Mutating a minibinder against bacterial enamine/imine deaminase

A loop glutamine, reached by two neighbouring turns of a binder helix, marks this site on bacterial enamine/imine deaminase. Around it lie acidic residues, arginines and a few nonpolar patches.

Target sequence: MKFVSTPDCAPPAGHYSQGVVHGGLVWVSGMLAVDPATGERRLGTVEEQTRQALANVDAVLRAAGSSRDRVLKCTCYISDIELWGRVNAVYAEFFGDHKPARAVVPTRDLHYGFQVEIECVAAVGDSEGEGA

Starting 69-residue minibinder: SPNRKPVDFELTEEELAYILKLLKEEEKEAEEEEDRDYYVDDYIRARNKIKYYREAGGKGEPIPVVLVV

Predicted structure:
């Protein structure tokens, strides 16, 4: 079991790792729109928040030896269902032709005024088949 | 806009309700699409805070809210 720590992603703000690698998978923690270079909240529009959250996810994927094209499951938490379409547009641009398994979950408040949080699981290396 | 920053407020229900009205007027009068979206997102934050406060049986205590100003 390996714990991901990269300066290209926002540092953890609690008792968690940016990601955990085990069994050919990386488990990426829920990412908020924190700028990894400054530590500041990138609380622009929900589109700006989604871009920064996905950039943080992408940084953890790269540090784990994965990529956005190897994401298996993505879960997007949004603070209100009204944000769904605007979050989806940025999400679709980020993944392009790759379509992971997905849930978009309306929540109540996310921390610090954020309106979107994104977690995912992705394949690392050439095998997904630890369970064999 | 690049000059907007998140600010942590502690507001009464009445103050926040007034801010909802202002945000709707600003959204309606915004000349730029980006400015309109900032007001929309603040409106959603403020509206939801009032909703949750009422659902929890709020007793007049200040409501923590983040607004981008």
């Amino acid at each position: 079991m390996k714990f991901v720590s990269t300066p290209d992603c926002a540092p953890p703000a609690g008792h968690y790792s940016q990601g955990v690698v085990h069994g050919g998978l990386v488990w990426v923690s829920g990412m908020l729109a924190v700028d990894p270079a400054t530590g500041e909240r990138r609380l622009g529009t929900v589109e700006e928040q989604t871009r920064q959250a996905l950039a943080n996810v992408d940084a953890v994927l790269r540090a784990a030896g994965s990529s956005r094209d190897r994401v298996l499951k993505c879960t997007c938490y949004i603070s209100d269902i009204e944000l769904w379409g605007r979050v989806n547009a940025v999400y679709a641009e980020f993944f392009g032709d790759h379509k992971p398994a997905r849930a978009v979950v309306p929540t109540r408040d996310l921390h610090y005024g954020f309106q979107v949080e994104i977690e995912c699981v992705a394949a690392v290396g050439d095998s997904e088949g630890e369970g064999a | 806009s690049p000059n907007r920053k998140p600010v942590d407020f502690e507001l009464t229900e009445e103050e926040l309700a007034y801010i909802l009205k202002l945000l709707k007027e600003e959204e309606k009068e915004a000349e730029e699409e980006e400015d309109r979206d900032y007001y929309v997102d603040d409106y959603i934050r403020a509206r939801n805070k009032i909703k949750y406060y009422r659902e929890a049986g709020g007793k007049g205590e200040p409501i923590p809210v983040v607004l981008v100003v």

Every structure and every effect on binding described here is computed rather than measured. Each step mutates the parent, meaning the best design so far.

Step 1. Binder Pro6 rests against target Arg41 and Leu43, while binder Glu34 lies near the like-charged target Glu48. Is P6I/E34K predicted to improve or spoil binding?

Result: It spoils predicted binding badly. No reliable bound arrangement emerges, so contacts cannot show which mutation is responsible.

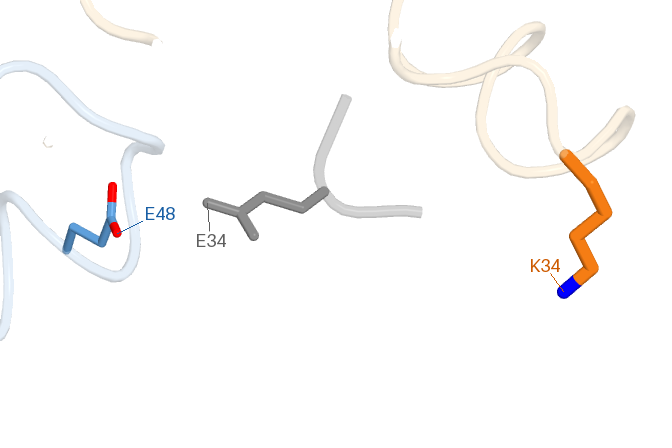
E34K overlaid on the parent's pose near target Glu48, with the old side chain gray, the new one orange and target residues blue. Each close-up shows one of several predicted models, with close polar atoms joined by dashes; a bond that most other predictions lack is treated as absent in the text.

Step 2. Asp37, on the binder's second helix, touches target Thr45 near the acidic Glu47. Does P6W/D37Y, which also replaces the proline against target Arg41 and Leu43, undermine the parent?

Result: Yes, predicted binding falls sharply, and the binder cannot be placed with confidence. Either aromatic ring may be too bulky.

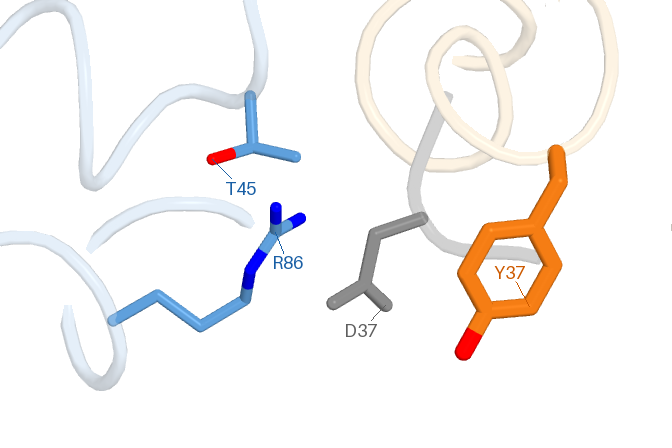
D37Y overlaid on the parent's pose, with target Thr45 and Arg86.

Step 3. D37L alone replaces that aspartate beside target Thr45 and Glu47. Does it make a better or a worse binder?

Result: A far better predicted binder, which becomes the parent. Leu37 still lies against Thr45, probably preserving the packing while relieving repulsion from Glu47.

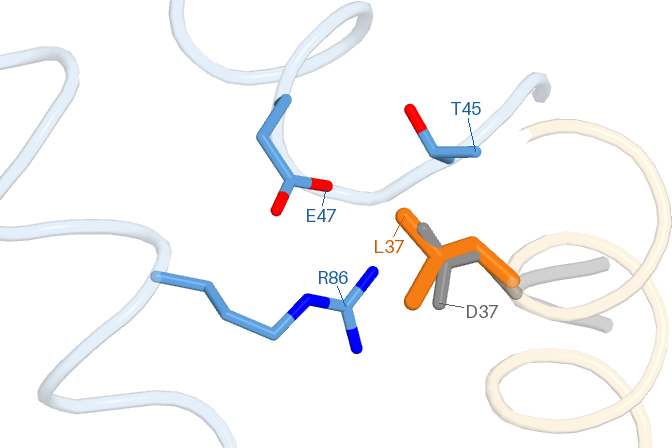
D37L with target Thr45, Glu47 and Arg86.

Step 4. Binder Glu55 forms a salt bridge with target Arg108, and Val66, on the binder's second strand, touches target Gly113. Does E55Q/V66E tend to improve or spoil binding?

Result: It spoils predicted binding. Gln55 hydrogen-bonds to Arg108, Glu66 meets target Tyr112 and Gly113, and binder Arg45 gains contact with target Leu43. These additions may not repay the loss of a charge pair or the cost of putting an acid where valine sat.

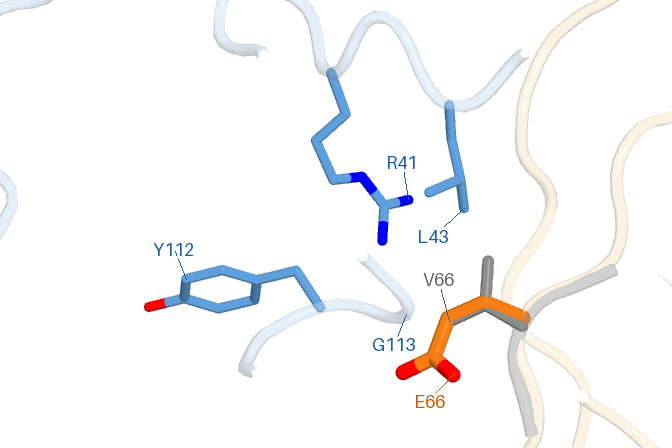
V66E with target Arg41, Leu43, Tyr112 and Gly113.

Step 5. Pro6, on the binder's first strand, contacts target Arg41 and Leu43, while Tyr18, on its first helix, has no lasting target contact. Does P6I/Y18E undermine what the parent does well?

Result: No, it builds on it, and this better predicted binder becomes the parent. Ile6 keeps both partners, and Glu18 makes no steady contact. Isoleucine may fit more snugly, but the contacts do not explain the gain, and neither mutation is isolated. Suspicion for step 1 now leans toward E34K, although the parent there differs.

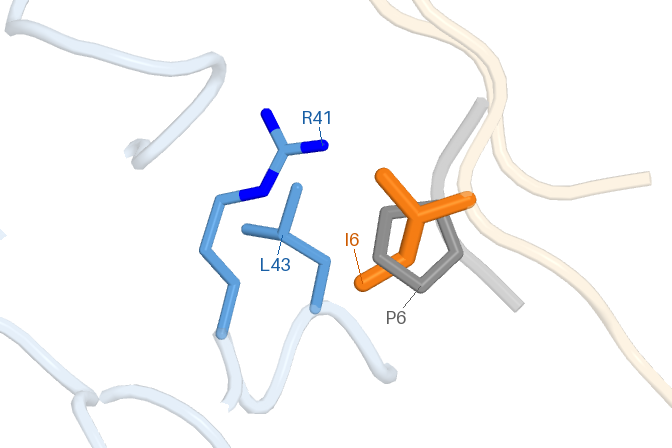
P6I with target Arg41 and Leu43.

Step 6. Binder Arg45, on the second helix, hydrogen-bonds to the backbone of target Gly113 and leans on Gln115. Does R45K make the binder better or worse?

Result: Far worse in the prediction, with no dependable complex. Lysine keeps the charge, so arginine's reach and flat, hydrogen-bonding tip probably matter.

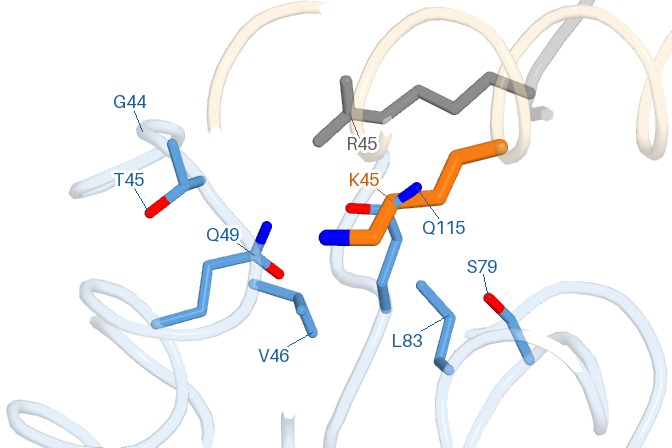
R45K overlaid on the parent's pose, with target residues including Val46, Gln49 and Gln115.

Step 7. Binder Asp8 pairs with target Arg41, and binder Tyr52 lies against target Arg108 and Asp109. Would you expect D8K/Y52F to improve or spoil binding?

Result: It greatly spoils modelled binding. Lys8 has no steady partner, Phe52 retains only Arg108, and binder Lys49 stops packing against Asp109, though binder Arg45 gains target Leu43. Charge reversal beside Arg41 and loss of the tyrosine hydroxyl could both contribute.

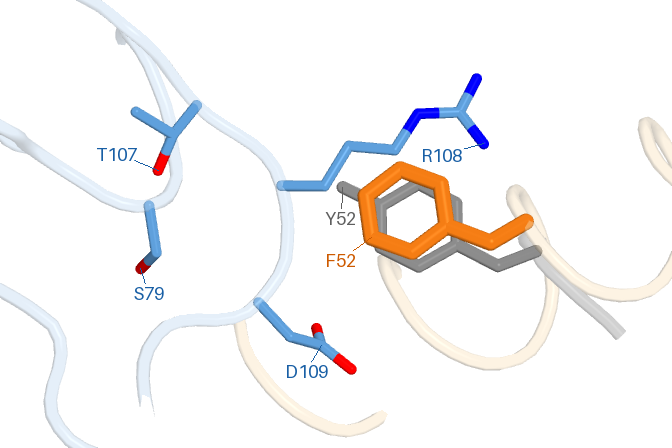
Y52F with target Ser79, Thr107, Arg108 and Asp109.

Step 8. Binder Asp41 forms a salt bridge with target Arg86 and hydrogen-bonds to the Val46 backbone, close to Glu47. It also touches target Gln115 and bonds to it through its own backbone. Does D41Y undermine the parent?

Result: Yes, severely, and no convincing complex is predicted. A small acid seems to suit this polar spot despite Glu47, whereas tyrosine is bulky and cannot form the salt bridge.

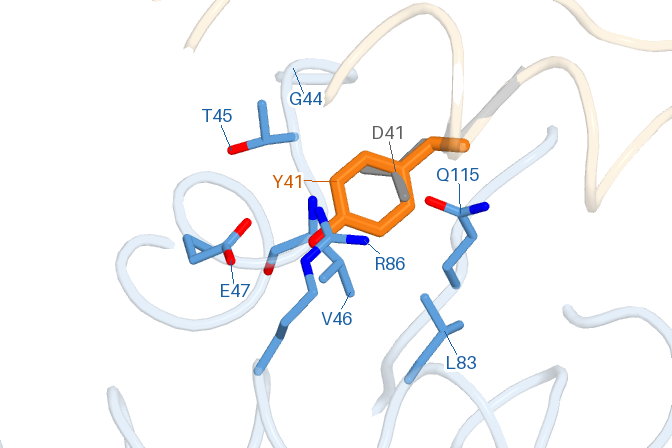
D41Y overlaid on the parent's pose, with target residues including Val46, Arg86 and Gln115.

Step 9. Binder Arg45 engages target Gly113 and Gln115, and binder Val68 touches target Leu43. Does R45Y/V68R give a better or a worse binder?

Result: A much worse predicted binder, of uncertain placement. Losing the bond to Gly113 or setting a charge against Leu43 could each be responsible.

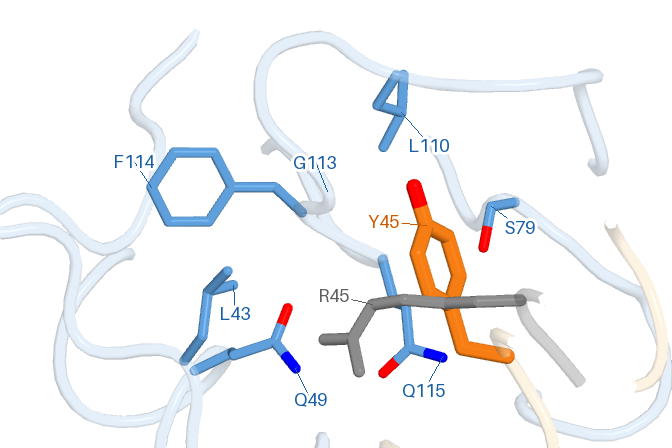
R45Y overlaid on the parent's pose, with target residues including Leu43, Gly113 and Gln115.

Step 10. Binder Glu34 now only grazes target Thr45, while binder Tyr52 rests on target Arg108 and Asp109. Does E34A/Y52T help or harm binding?

Result: It harms predicted binding greatly, leaving no trustworthy arrangement. Threonine is probably too short to replace the ring's packing, though E34A may share the blame.

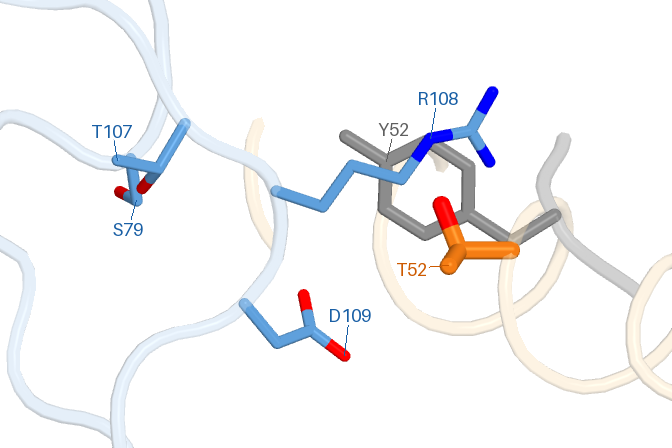
Y52T overlaid on the parent's pose, with target Ser79, Thr107, Arg108 and Asp109.

Step 11. Binder Lys49 lies against target Asp109 and forms a salt bridge with it. Does K49N undermine the interface?

Result: Yes, the predicted loss is large, and the binder finds no clear position. Shorter, neutral asparagine presumably cannot replace lysine's reach and charge.

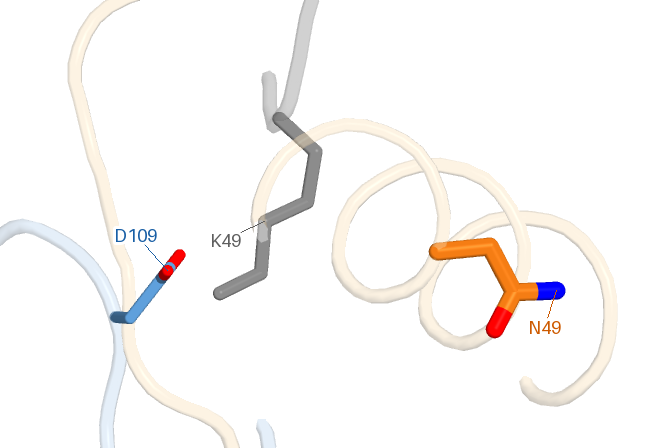
K49N overlaid on the parent's pose, with target Asp109.

Step 12. R45Y alone replaces the binder arginine that meets target Gly113 and Gln115. Is the binder better or worse?

Result: Far worse by prediction, with no reliable docking. This mutation is thus damaging without V68R, perhaps because a rigid phenol cannot reproduce arginine's bond to the target backbone.

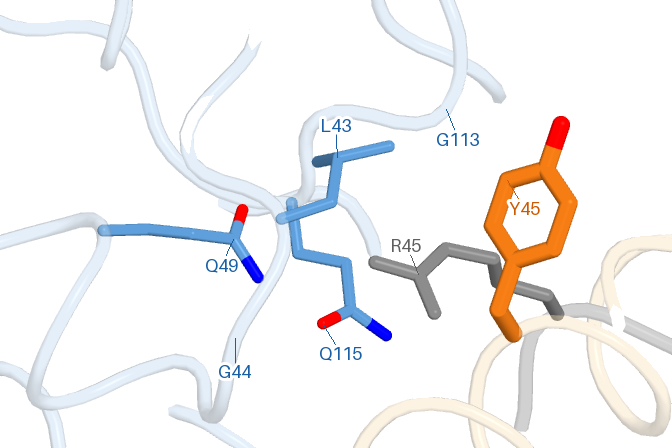
R45Y overlaid on the parent's pose, with target Leu43, Gly44, Gln49, Gly113 and Gln115.

Step 13. Binder Ile6 sits against target Arg41 and Leu43. Does I6L tend to improve or spoil binding?

Result: It spoils computed binding badly. Leu6 holds no steady contact, and binder Ile44, Arg45 and Lys49 lose their packing against target Leu83, Gln115 and Asp109, respectively. Isoleucine branches next to the backbone, which suits strands and may help seat the whole binder.

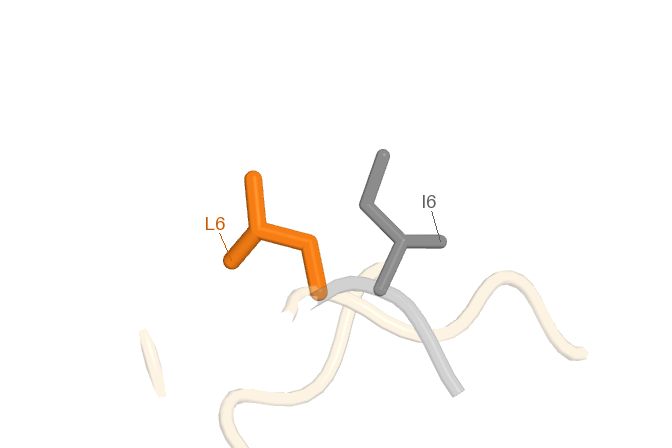
I6L, with the parent laid onto the variant's pose.

Step 14. R45F puts a nonpolar ring where the binder's arginine contacts target Gly113 and Gln115. Does it undermine the parent?

Result: Yes, predicted binding drops steeply, with no credible complex. Phenylalanine's side chain cannot donate a hydrogen bond, and together with lysine and tyrosine it suggests a specific need for arginine.

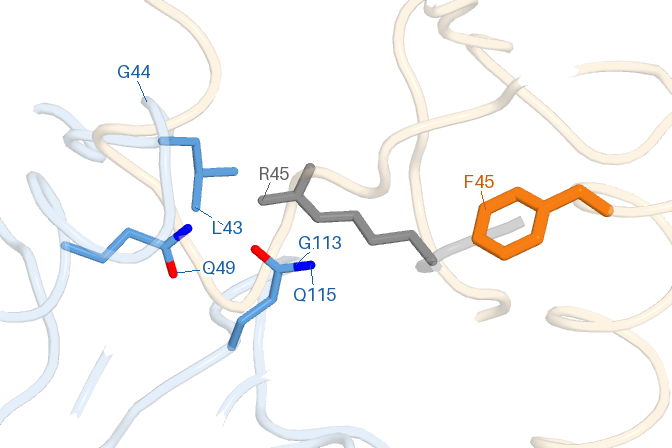
R45F overlaid on the parent's pose, with target residues including Leu43, Gly113 and Gln115.

Step 15. Binder Asp8 and Asp41 form salt bridges with target Arg41 and Arg86, respectively. Does D8Q/D41S make a better or a worse binder?

Result: A far worse predicted binder, with no settled placement. Neither mutation is isolated, but steps 7 and 8 also fit the idea that these target arginines need acidic partners.

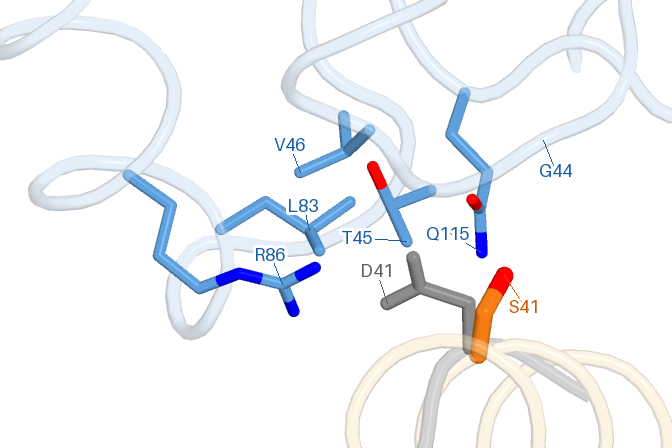
D41S overlaid on the parent's pose, with target residues including Val46, Arg86 and Gln115.

Step 16. Binder Asn48 hydrogen-bonds to target Asp80, and binder Val68 rests on target Leu43. Would N48R/V68M improve or spoil binding?

Result: It spoils predicted binding severely, and the complex becomes uncertain. Arginine could in principle pair with Asp80, but either longer side chain may crowd the interface.

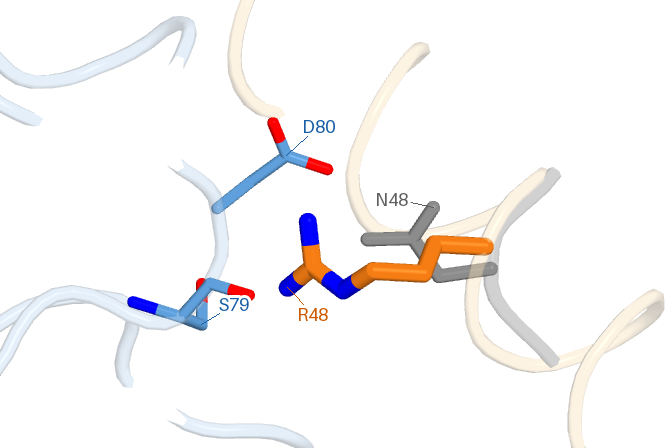
N48R overlaid on the parent's pose, with target Ser79 and Asp80.

Step 17. Binder Leu37 lies against target Thr45. Does L37H undermine what the parent does well?

Result: Yes, modelled binding is far weaker, without a dependable bound position. A polar ring probably packs less well here than leucine, which also outperforms aspartate.

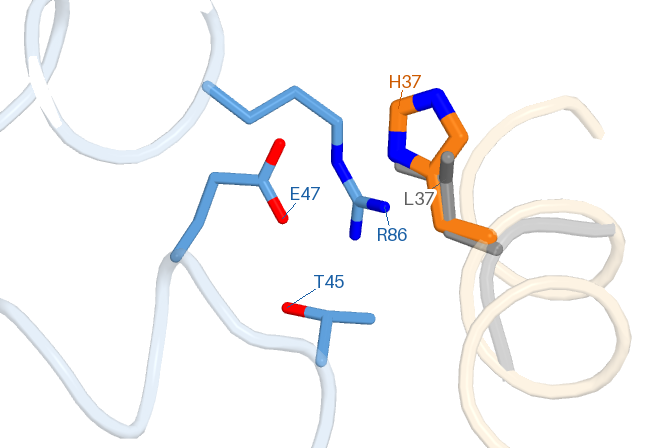
L37H overlaid on the parent's pose, with target Thr45, Glu47 and Arg86.

The best design is the one from step 5, carrying P6I/Y18E/D37L. It is predicted to bind far better than the start, through a confidently modelled interface.

Final sequence: SPNRKIVDFELTEEELAEILKLLKEEEKEAEEEEDRLYYVDDYIRARNKIKYYREAGGKGEPIPVVLVV

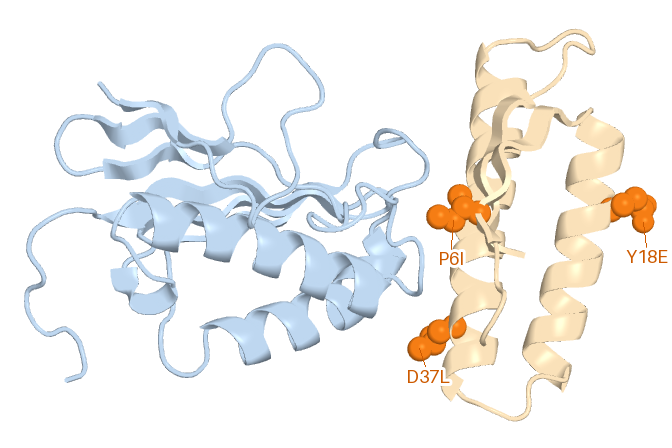
The final complex, with the target pale blue, the binder pale orange and the P6I/Y18E/D37L side chains as orange spheres.

The predictions favor a binder helix that matches the target's polar groups closely. Single mutations give the clearest support to binder Asp41 facing target Arg86 and Gln115, binder Arg45 reaching the target Gly113 backbone, and binder Lys49 pairing with target Asp109. Double mutations suggest, less firmly, keeping the binder's acids at 8 and 55, a compact amide at 48, tyrosine at 52 and valines at 66 and 68.

They also favor aliphatic side chains of particular shapes: leucine at binder position 37 against target Thr45, and isoleucine at position 6 against target Arg41 and Leu43. They argue against an acid or a polar ring at 37, aromatic rings at 41 or 45, and broken salt bridges. Even swaps that look conservative, such as R45K and I6L, carry large predicted costs.